# Substitutions in a minibinder against a ribosomal protein L7/L12 C-terminal domain-containing protein

The target is a ribosomal protein L7/L12 C-terminal domain-containing protein.

Target sequence: MPLYEVETTSHIMIACVDDEASARGFASANYPSEEVLRVSHRPRDAWVISKNLLGLKGTLDPCATARDCLAKAQGDKLHAVRLYMQQTGCDLDGARKAIESNMATGW

Starting binder sequence: SNITIDAIFKKTPTFERAFPIFLRRALELKKRVGDKIKSIRIIPKKNGSIIAVTVPRRIAYDMADVLAEYFWEALREGQ

Here is the predicted structure of the unmutated complex.
């Protein structure tokens, strides 16, 4: 049975229904004052989840870490570099490269 | 600001078996990730129930991917 995801203003609903119309029906029934923003079929063909999000100990995802540092620093490069060094323990040059790579590609 | 991810459980034997499997994994995840999950609530409905997981918007799409996988696996184990 297919799995659908429906996003509204304040909710993401995960439901096992036959089609998009049924998924939209759940959104309308549960949150009639919210607009449906997105309906997606699940599972996706491919997806990546950070081990840090799952609370699993392991190697940090450098790209996700750099984007989080940039977000916390509100885009300020020097502040983001400092945060990256604090989180990863790498030297200034490594932190600068990681932050700059993610600024150049968008975060 | 926060967003709530609703996992919708129908009133059928498969979903009734899947419900505790999903809830246990969600609660274990909350213990492991701390305040990344703000709350987990059970909302009774006439034709089933909803497990509502509230998270910051910043991680909502990643968390929705995790919870959808837990939901899928719980349904498969509940067959």
């Amino acid at each position: 049975m297919p799995l659908y995801e429906v996003e509204t203003t304040s909710h993401i609903m995960i439901a096992c229904v036959d089609d998009e119309a049924s998924a939209r029906g759940f959104a309308s029934a549960n949150y009639p004052s919210e607009e449906v923003l997105r309906v997606s079929h699940r599972p996706r063909d491919a997806w990546v989840i950070s081990k840090n999000l799952l609370g699993l100990k392991g190697t940090l995802d450098p790209c996700a870490t750099a984007r989080d540092c940039l977000a916390k620093a509100q885009g300020d490069k020097l502040h983001a570099v400092r945060l990256y060094m604090q989180q990863t323990g790498c030297d200034l040059d490594g932190a600068r490269k990681a932050i700059e790579s993610n600024m150049a590609t968008g975060w | 600001s926060n967003i709530t991810i609703d996992a919708i459980f129908k009133k059928t034997p498969t979903f009734e078996r899947a419900f505790p499997i999903f809830l246990r994994r969600a609660l274990e995840l909350k213990k492991r990730v701390g305040d990344k999950i703000k709350s987990i609530r059970i909302i009774p409905k006439k034709n089933g129930s909803i497990i509502a997981v509230t998270v910051p918007r910043r991680i909502a799409y990643d968390m929705a991917d995790v919870l959808a996988e837990y939901f899928w696996e719980a349904l498969r184990e509940g067959q």

All structures and effects on binding are computed predictions, not measurements.

## 1. I3Y and A64Y

Binder Ile3, in strand 1, rests against target Ser10, His11 and Ile12, and Ala64, in helix 2, also meets Ile12. With tyrosine at both positions, the design underperforms the start in silico by a wide margin. No reliable binding geometry emerges, possibly because the space around target Ile12 cannot hold the rings. The start remains the working design.

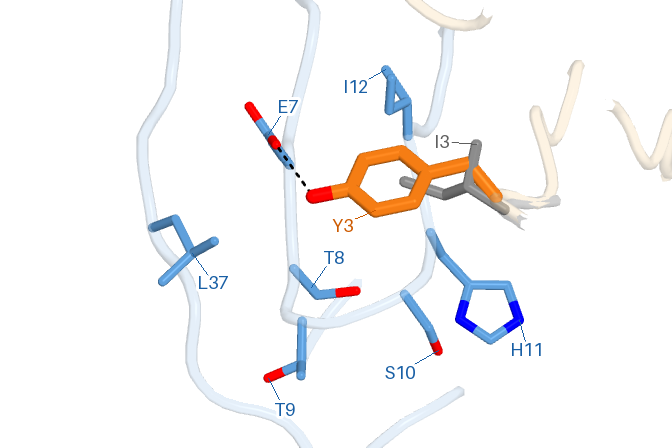
I3Y near target Ser10, His11 and Ile12, with the old side chain gray, the new one orange and target residues blue. Each close-up shows one of several predicted models, with close polar atoms joined by dashes; some don't hold up in repeat predictions, and the text doesn't count them.

## 2. D6H and D62E

Binder Asp6, in strand 1, pairs with the backbone of target Ile12 and Ile14, touches Met13 and hydrogen-bonds to Tyr31. Asp62, in helix 2, contacts target Leu53. The substitutions are predicted to diminish binding and are dropped. Both new residues keep these interactions, and His6 adds target His11, so the contacts do not explain the decline.

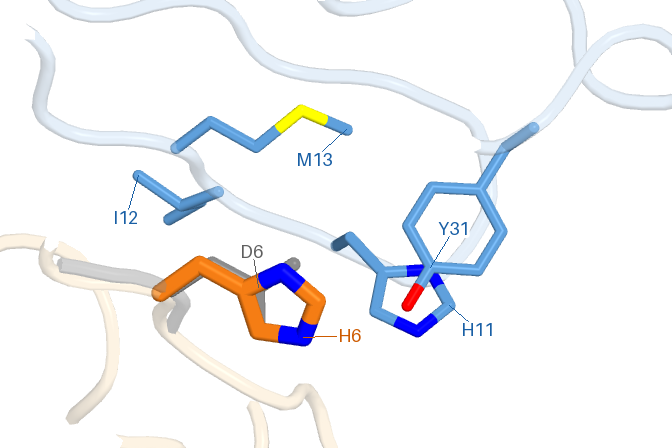
D6H beside target His11, Ile12, Met13 and Tyr31.

## 3. F15Q and E69D

Binder Phe15, in helix 1, lies against target Cys16, and Glu69, in helix 2, against target Trp47. This design far outperforms the start in silico and becomes the working design. Both new residues only graze their partners, while binder Lys10, Trp72 and Leu75 gain contact with target Phe26, Arg44 and Met1, respectively. Smaller side chains may let the binder settle differently, but neither substitution can be credited alone.

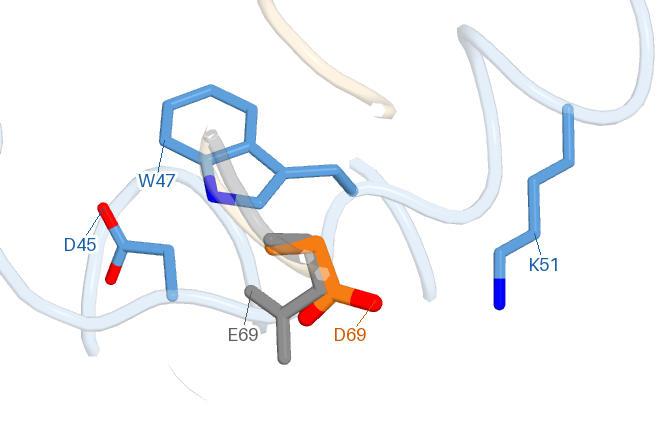
E69D near target Asp45, Trp47 and Lys51.

## 4. D62E and D65E

In binder helix 2, Asp62 brushes target Ser50 and Leu53, and Asp65 forms a salt bridge with target Arg42. Lengthening both leaves predicted binding about the same, and neither is kept. Glu62 leans on Leu53 and Glu65 preserves the bridge, suggesting that either acid can serve at position 65.

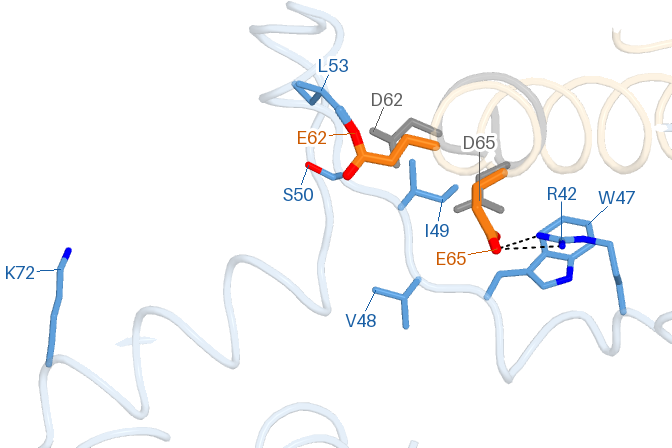
D65E and D62E with target Arg42, Ser50 and Leu53.

## 5. D69W and W72M

Further along helix 2, binder Asp69 skims target Trp47, and Trp72 contacts target Leu3 and Arg44. The variant roughly matches the working design in silico and is not adopted. Trp69 reaches target Trp47, Ile49 and Leu54, while Met72 keeps Leu3 and trades Arg44 for target Met1. The added hydrophobic contact may matter little, or be offset at position 72.

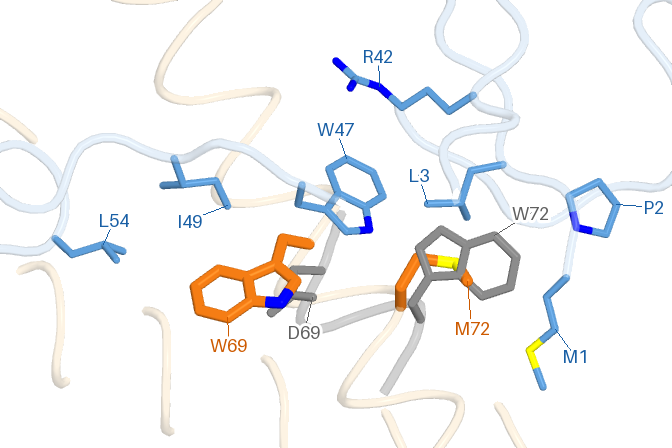
W72M and D69W with target Met1, Leu3, Trp47, Ile49 and Leu54.

## 6. A7L and A60F

Binder Ala7, in strand 1, lightly touches target Ile14, as Ala60, in helix 2, does target Ile12. Enlarging both is predicted to diminish binding sharply, so the alanines stay. Each new residue packs against its partner, but binder Thr4 and Arg57 lose hydrogen bonds to the backbone of target Ser10 and Thr9. Bulk at position 60 may pry this end of the interface apart.

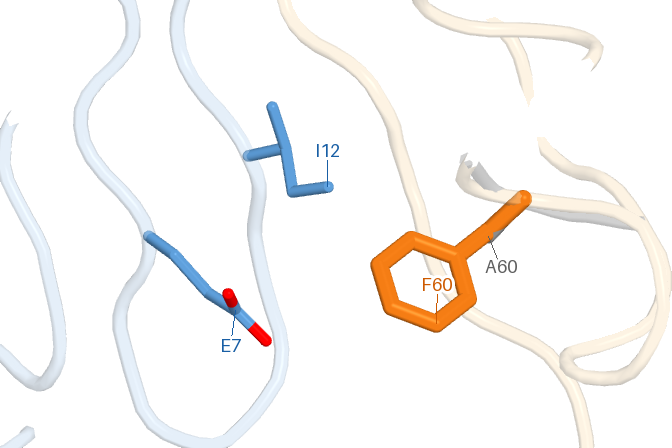
A60F near target Glu7 and Ile12, with the old binder overlaid on the new pose.

## 7. D6H and A68I

Binder Asp6 hydrogen-bonds to target Tyr31, and Ala68, in helix 2, sits against target Ile14 and Arg42. The design underperforms heavily in silico and is discarded. His6 keeps its bond and Ile68 adds target Glu5, but binder Thr4 loses target Ser10 and His11, and binder Lys45 loses target Asn30. The branched Ile68 may displace the binder, although His6 could share the blame.

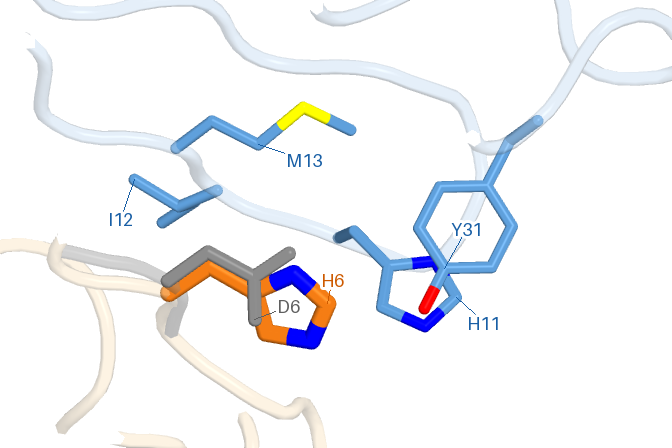
D6H among target His11, Ile12, Met13 and Tyr31.

## 8. L29Y and R76Q

Binder Leu29, in helix 1, contacts target Leu56, while Arg76, in helix 2, just reaches target Met1. Predicted binding is essentially unchanged, and the working design stands. Neither replacement holds a lasting target contact, which suggests that both positions are peripheral.

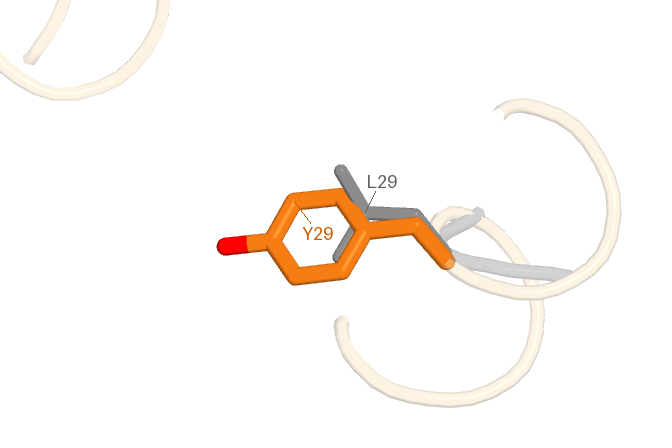
L29Y, with the old binder overlaid on the new pose and no target residue near enough to draw.

## 9. I8D and D62H

Binder Ile8, in strand 1, pairs with the backbone of target Ile14 and nestles against Met13 and Phe26. Binder Asp62 grazes target Ser50 and Leu53. These substitutions are predicted to diminish binding greatly and are rejected. Asp8 retains the pairing and Phe26 but exchanges Met13 for target Ala15, while His62 contacts Leu53 and hydrogen-bonds to target Arg67. A likely cost is placing the charge of Asp8 among nonpolar groups.

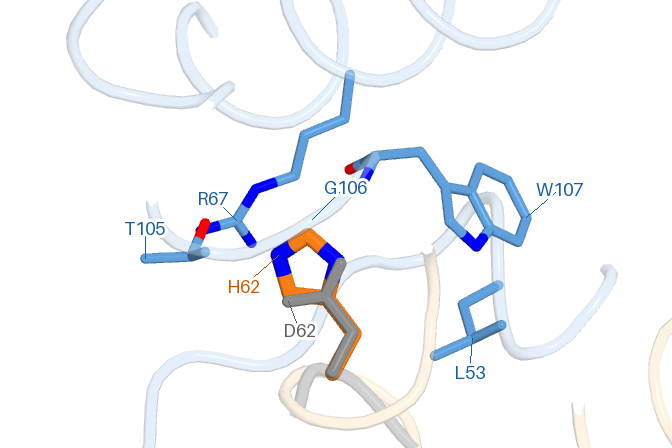
D62H near target Leu53 and Arg67, with the old binder overlaid on the new pose.

## 10. A7I and D69E

Binder Ala7 and Asp69 make only glancing contact with target Ile14 and Trp47, respectively; D69E restores the starting residue. The variant outperforms the working design in silico and replaces it. Ile7 packs against Ile14, binder Ile8 and Phe71 gain target Ala15, and Glu69 has no stable partner. Isoleucine suits both a strand and a nonpolar neighbor, making it the plausible contributor, though its effect is not isolated.

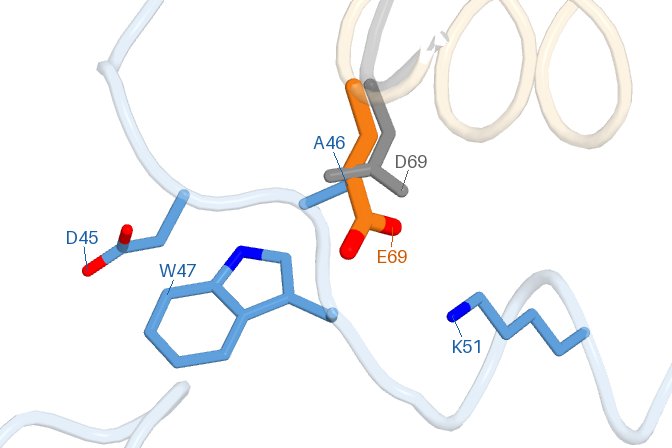
D69E near target Asp45, Trp47 and Lys51.

## 11. V33F and V66W

Binder Val33, in helix 1, skims target Leu54 and Leu56, and Val66, in helix 2, rests on Leu54. The aromatic pair performs about as well as the valines in silico and is not retained. The binder shifts and neither ring engages the target steadily, so the extra surface apparently goes unused.

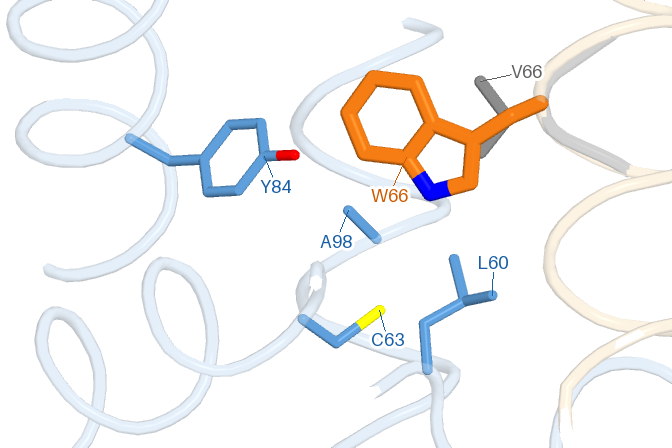
V66W with target Leu60, Cys63, Tyr84 and Ala98, the old binder overlaid on the new pose.

## 12. D6W and W72N

Binder Asp6 hydrogen-bonds to target Tyr31, and binder Trp72 spans target Leu3 and Arg44. In silico, the design underperforms severely and is set aside. Trp6 spreads onto target His11 and Asn30 but loses the Tyr31 bond, and Asn72 keeps only Leu3. The missing bond, a polar group beside Leu3, or both could be responsible.

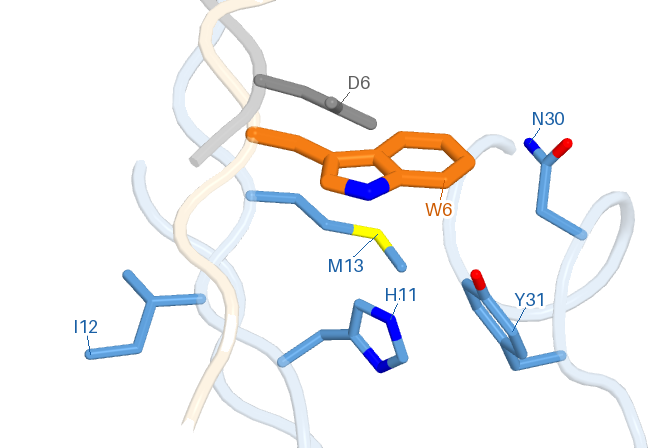
D6W beside target His11, Met13, Asn30 and Tyr31.

## 13. G48Y and W72I

Binder Gly48, in a loop, has no consistent target contact, whereas Trp72 touches target Leu3 and Arg44. Predicted binding stays about level, so the working design is unchanged. Tyr48 meets target Phe26 and hydrogen-bonds to Asn30, but Ile72 loses Arg44, and in a shifted pose binder Asp65 approaches the like-charged target Glu5. Gains and losses may cancel.

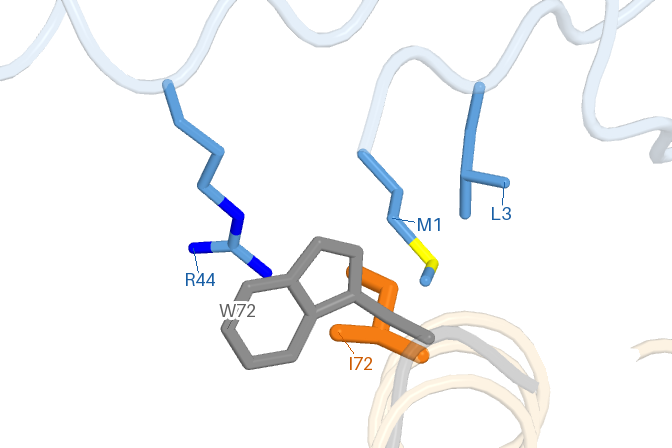
W72I near target Met1, Leu3 and Arg44.

## 14. K10L and G48Y

Binder loop residue Lys10 lies against target Phe26, and Gly48 again starts without a steady partner. The substitutions are predicted to boost binding, and both are carried forward. Leu10 and Tyr48 pack against Phe26, Tyr48 hydrogen-bonds to target Asn30, and binder Gln15 bonds to the backbone of target Cys16. Nonpolar cover probably suits the Phe26 ring. The contrast with design 13 could reflect Leu10, the retained Trp72, or both.

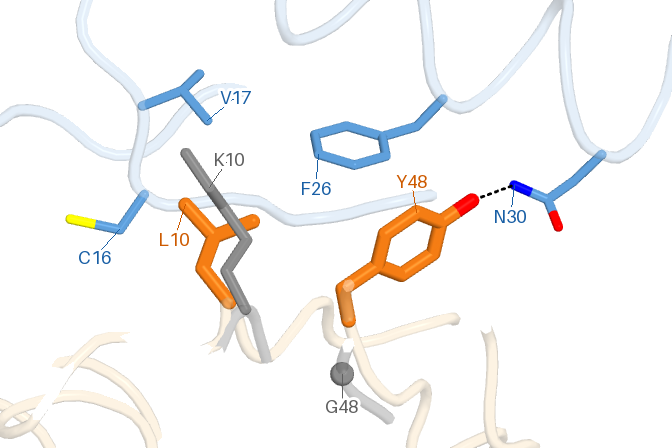
K10L and G48Y with target Cys16, Val17, Phe26 and Asn30.

## 15. I50K and L75F

Binder Ile50, in strand 3, brushes target Asn30, and Leu75, in helix 2, contacts target Cys16. The design strongly underperforms in silico and is dropped. Lys50 hydrogen-bonds to Asn30 while binder Lys45 loses that bond, and Phe75 leaves Cys16 for target Met1. The new interactions appear to displace more useful ones.

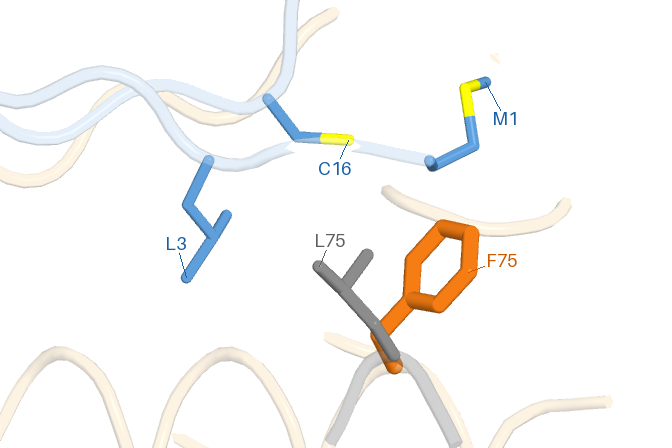
L75F near target Met1, Leu3 and Cys16.

## 16. T4S and W72Y

Binder Thr4, in strand 1, pairs with the backbone of target Ser10 and Ile12 and touches His11. Binder Trp72 meets target Leu3 and Arg44. No clear change in binding is predicted, and neither substitution is kept. Ser4 preserves the same contacts, as expected where the backbone does most of the work, and Tyr72 still covers Leu3.

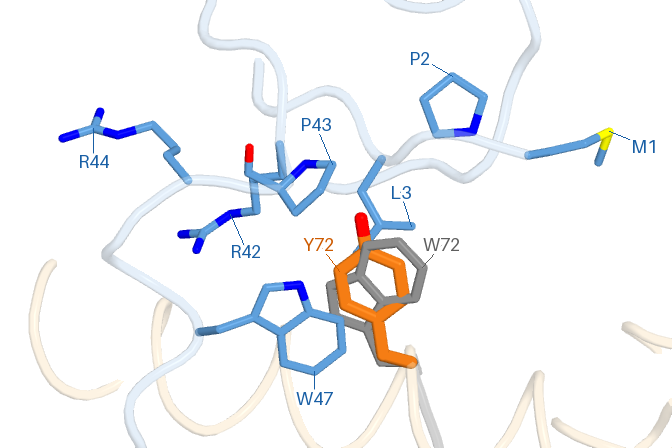
W72Y with target Leu3, Arg42, Arg44 and Trp47.

## 17. D6E and E73Q

Binder Asp6 contacts target Met13 and Tyr31, and Glu73, in helix 2, rests against target Trp47. The pair is predicted to diminish binding and is not adopted. Glu6 keeps the aspartate's interactions, while Gln73 loses Trp47. That loss may matter, but every design replacing Asp6 underperforms, so its exact fit may count too.

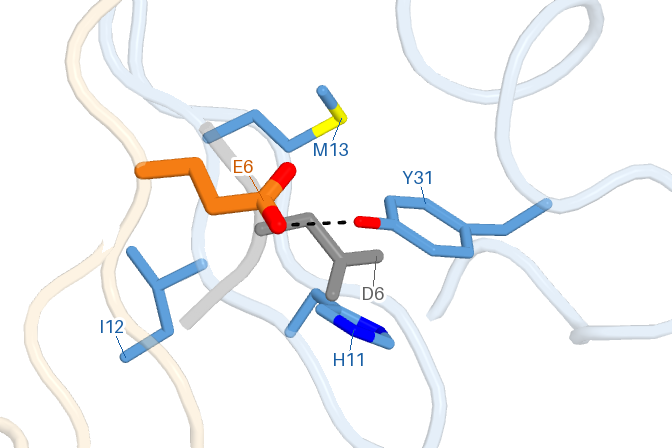
D6E beside target His11, Ile12, Met13 and Tyr31.

## 18. A60I and L75M

In binder helix 2, Ala60 grazes target Ile12 and Leu75 touches target Cys16. This variant underperforms the working design in silico and is discarded. Met75 keeps Cys16, but as Ile60 packs against Ile12, binder Ile3 and Ala64 lose contact with it. As in design 6, crowding at position 60 is a likely cause.

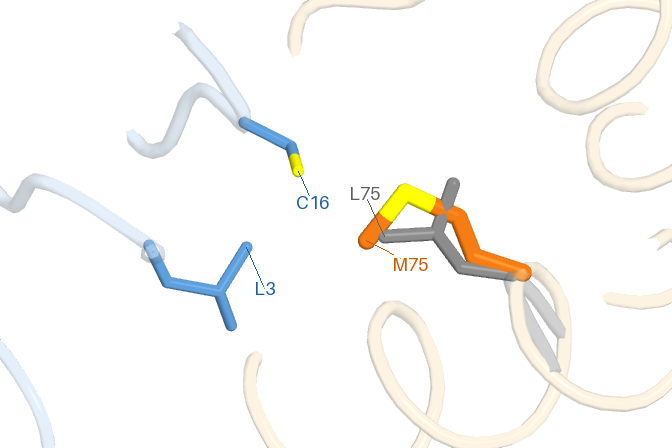
L75M near target Leu3 and Cys16, with the old binder overlaid on the new pose.

## 19. I5L and R76I

Binder Ile5, in strand 1, lightly contacts target Ile12 and Ile14, and Arg76 skims target Arg44. The result is on a par with the working design in silico and is not retained. The pose moves, Leu5 settles against Ile12, and Ile76 finds no regular partner, suggesting some latitude at both positions.

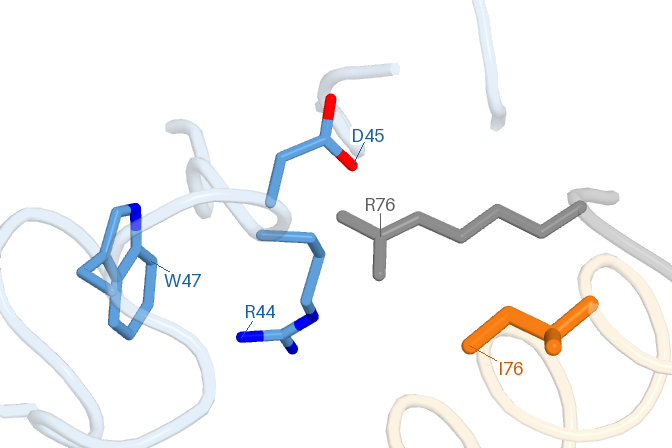
R76I near target Arg44, Asp45 and Trp47.

## The final design and what the target favors

Design 14 is the best overall and far outperforms the start in silico. It carries A7I, K10L, F15Q and G48Y, with position 69 returned to glutamate.

Final binder sequence: SNITIDIIFLKTPTQERAFPIFLRRALELKKRVGDKIKSIRIIPKKNYSIIAVTVPRRIAYDMADVLAEYFWEALREGQ

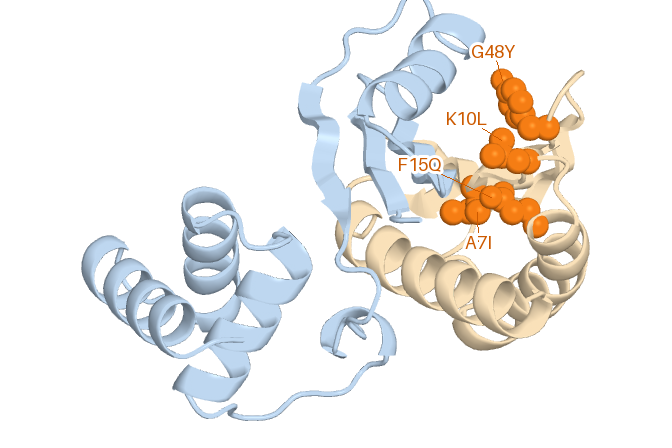
The final complex, with the target pale blue, the binder pale orange and side chains that differ from the start as orange spheres.

The predictions favor a binder strand whose positions 4, 6 and 8 pair with the backbone of target Ser10, Ile12 and Ile14. Side-chain preferences are less certain, because substitutions come in pairs. Along that strand, they point to Asp6 for target Tyr31 and to nonpolar Ile7 and Ile8 for target Ile14 and Phe26. Binder Leu10 and Tyr48 add cover over Phe26, Lys45 and Tyr48 hydrogen-bond to target Asn30, and polar Gln15 meets the backbone of target Cys16.

On binder helix 2, the favored pattern is an acid at position 65 for target Arg42, Phe71 and a sizable hydrophobic or aromatic residue at 72 for target Leu3, and Leu75 for target Cys16. Alanine is preferred at positions 60, 64 and 68.

The predictions argue against bulk at those alanines, a charge at position 8, replacing Asp6, and competing with Lys45 for target Asn30. Large aromatic residues at binder positions 29, 33, 66 and 69 bring no predicted benefit in the pairs tried.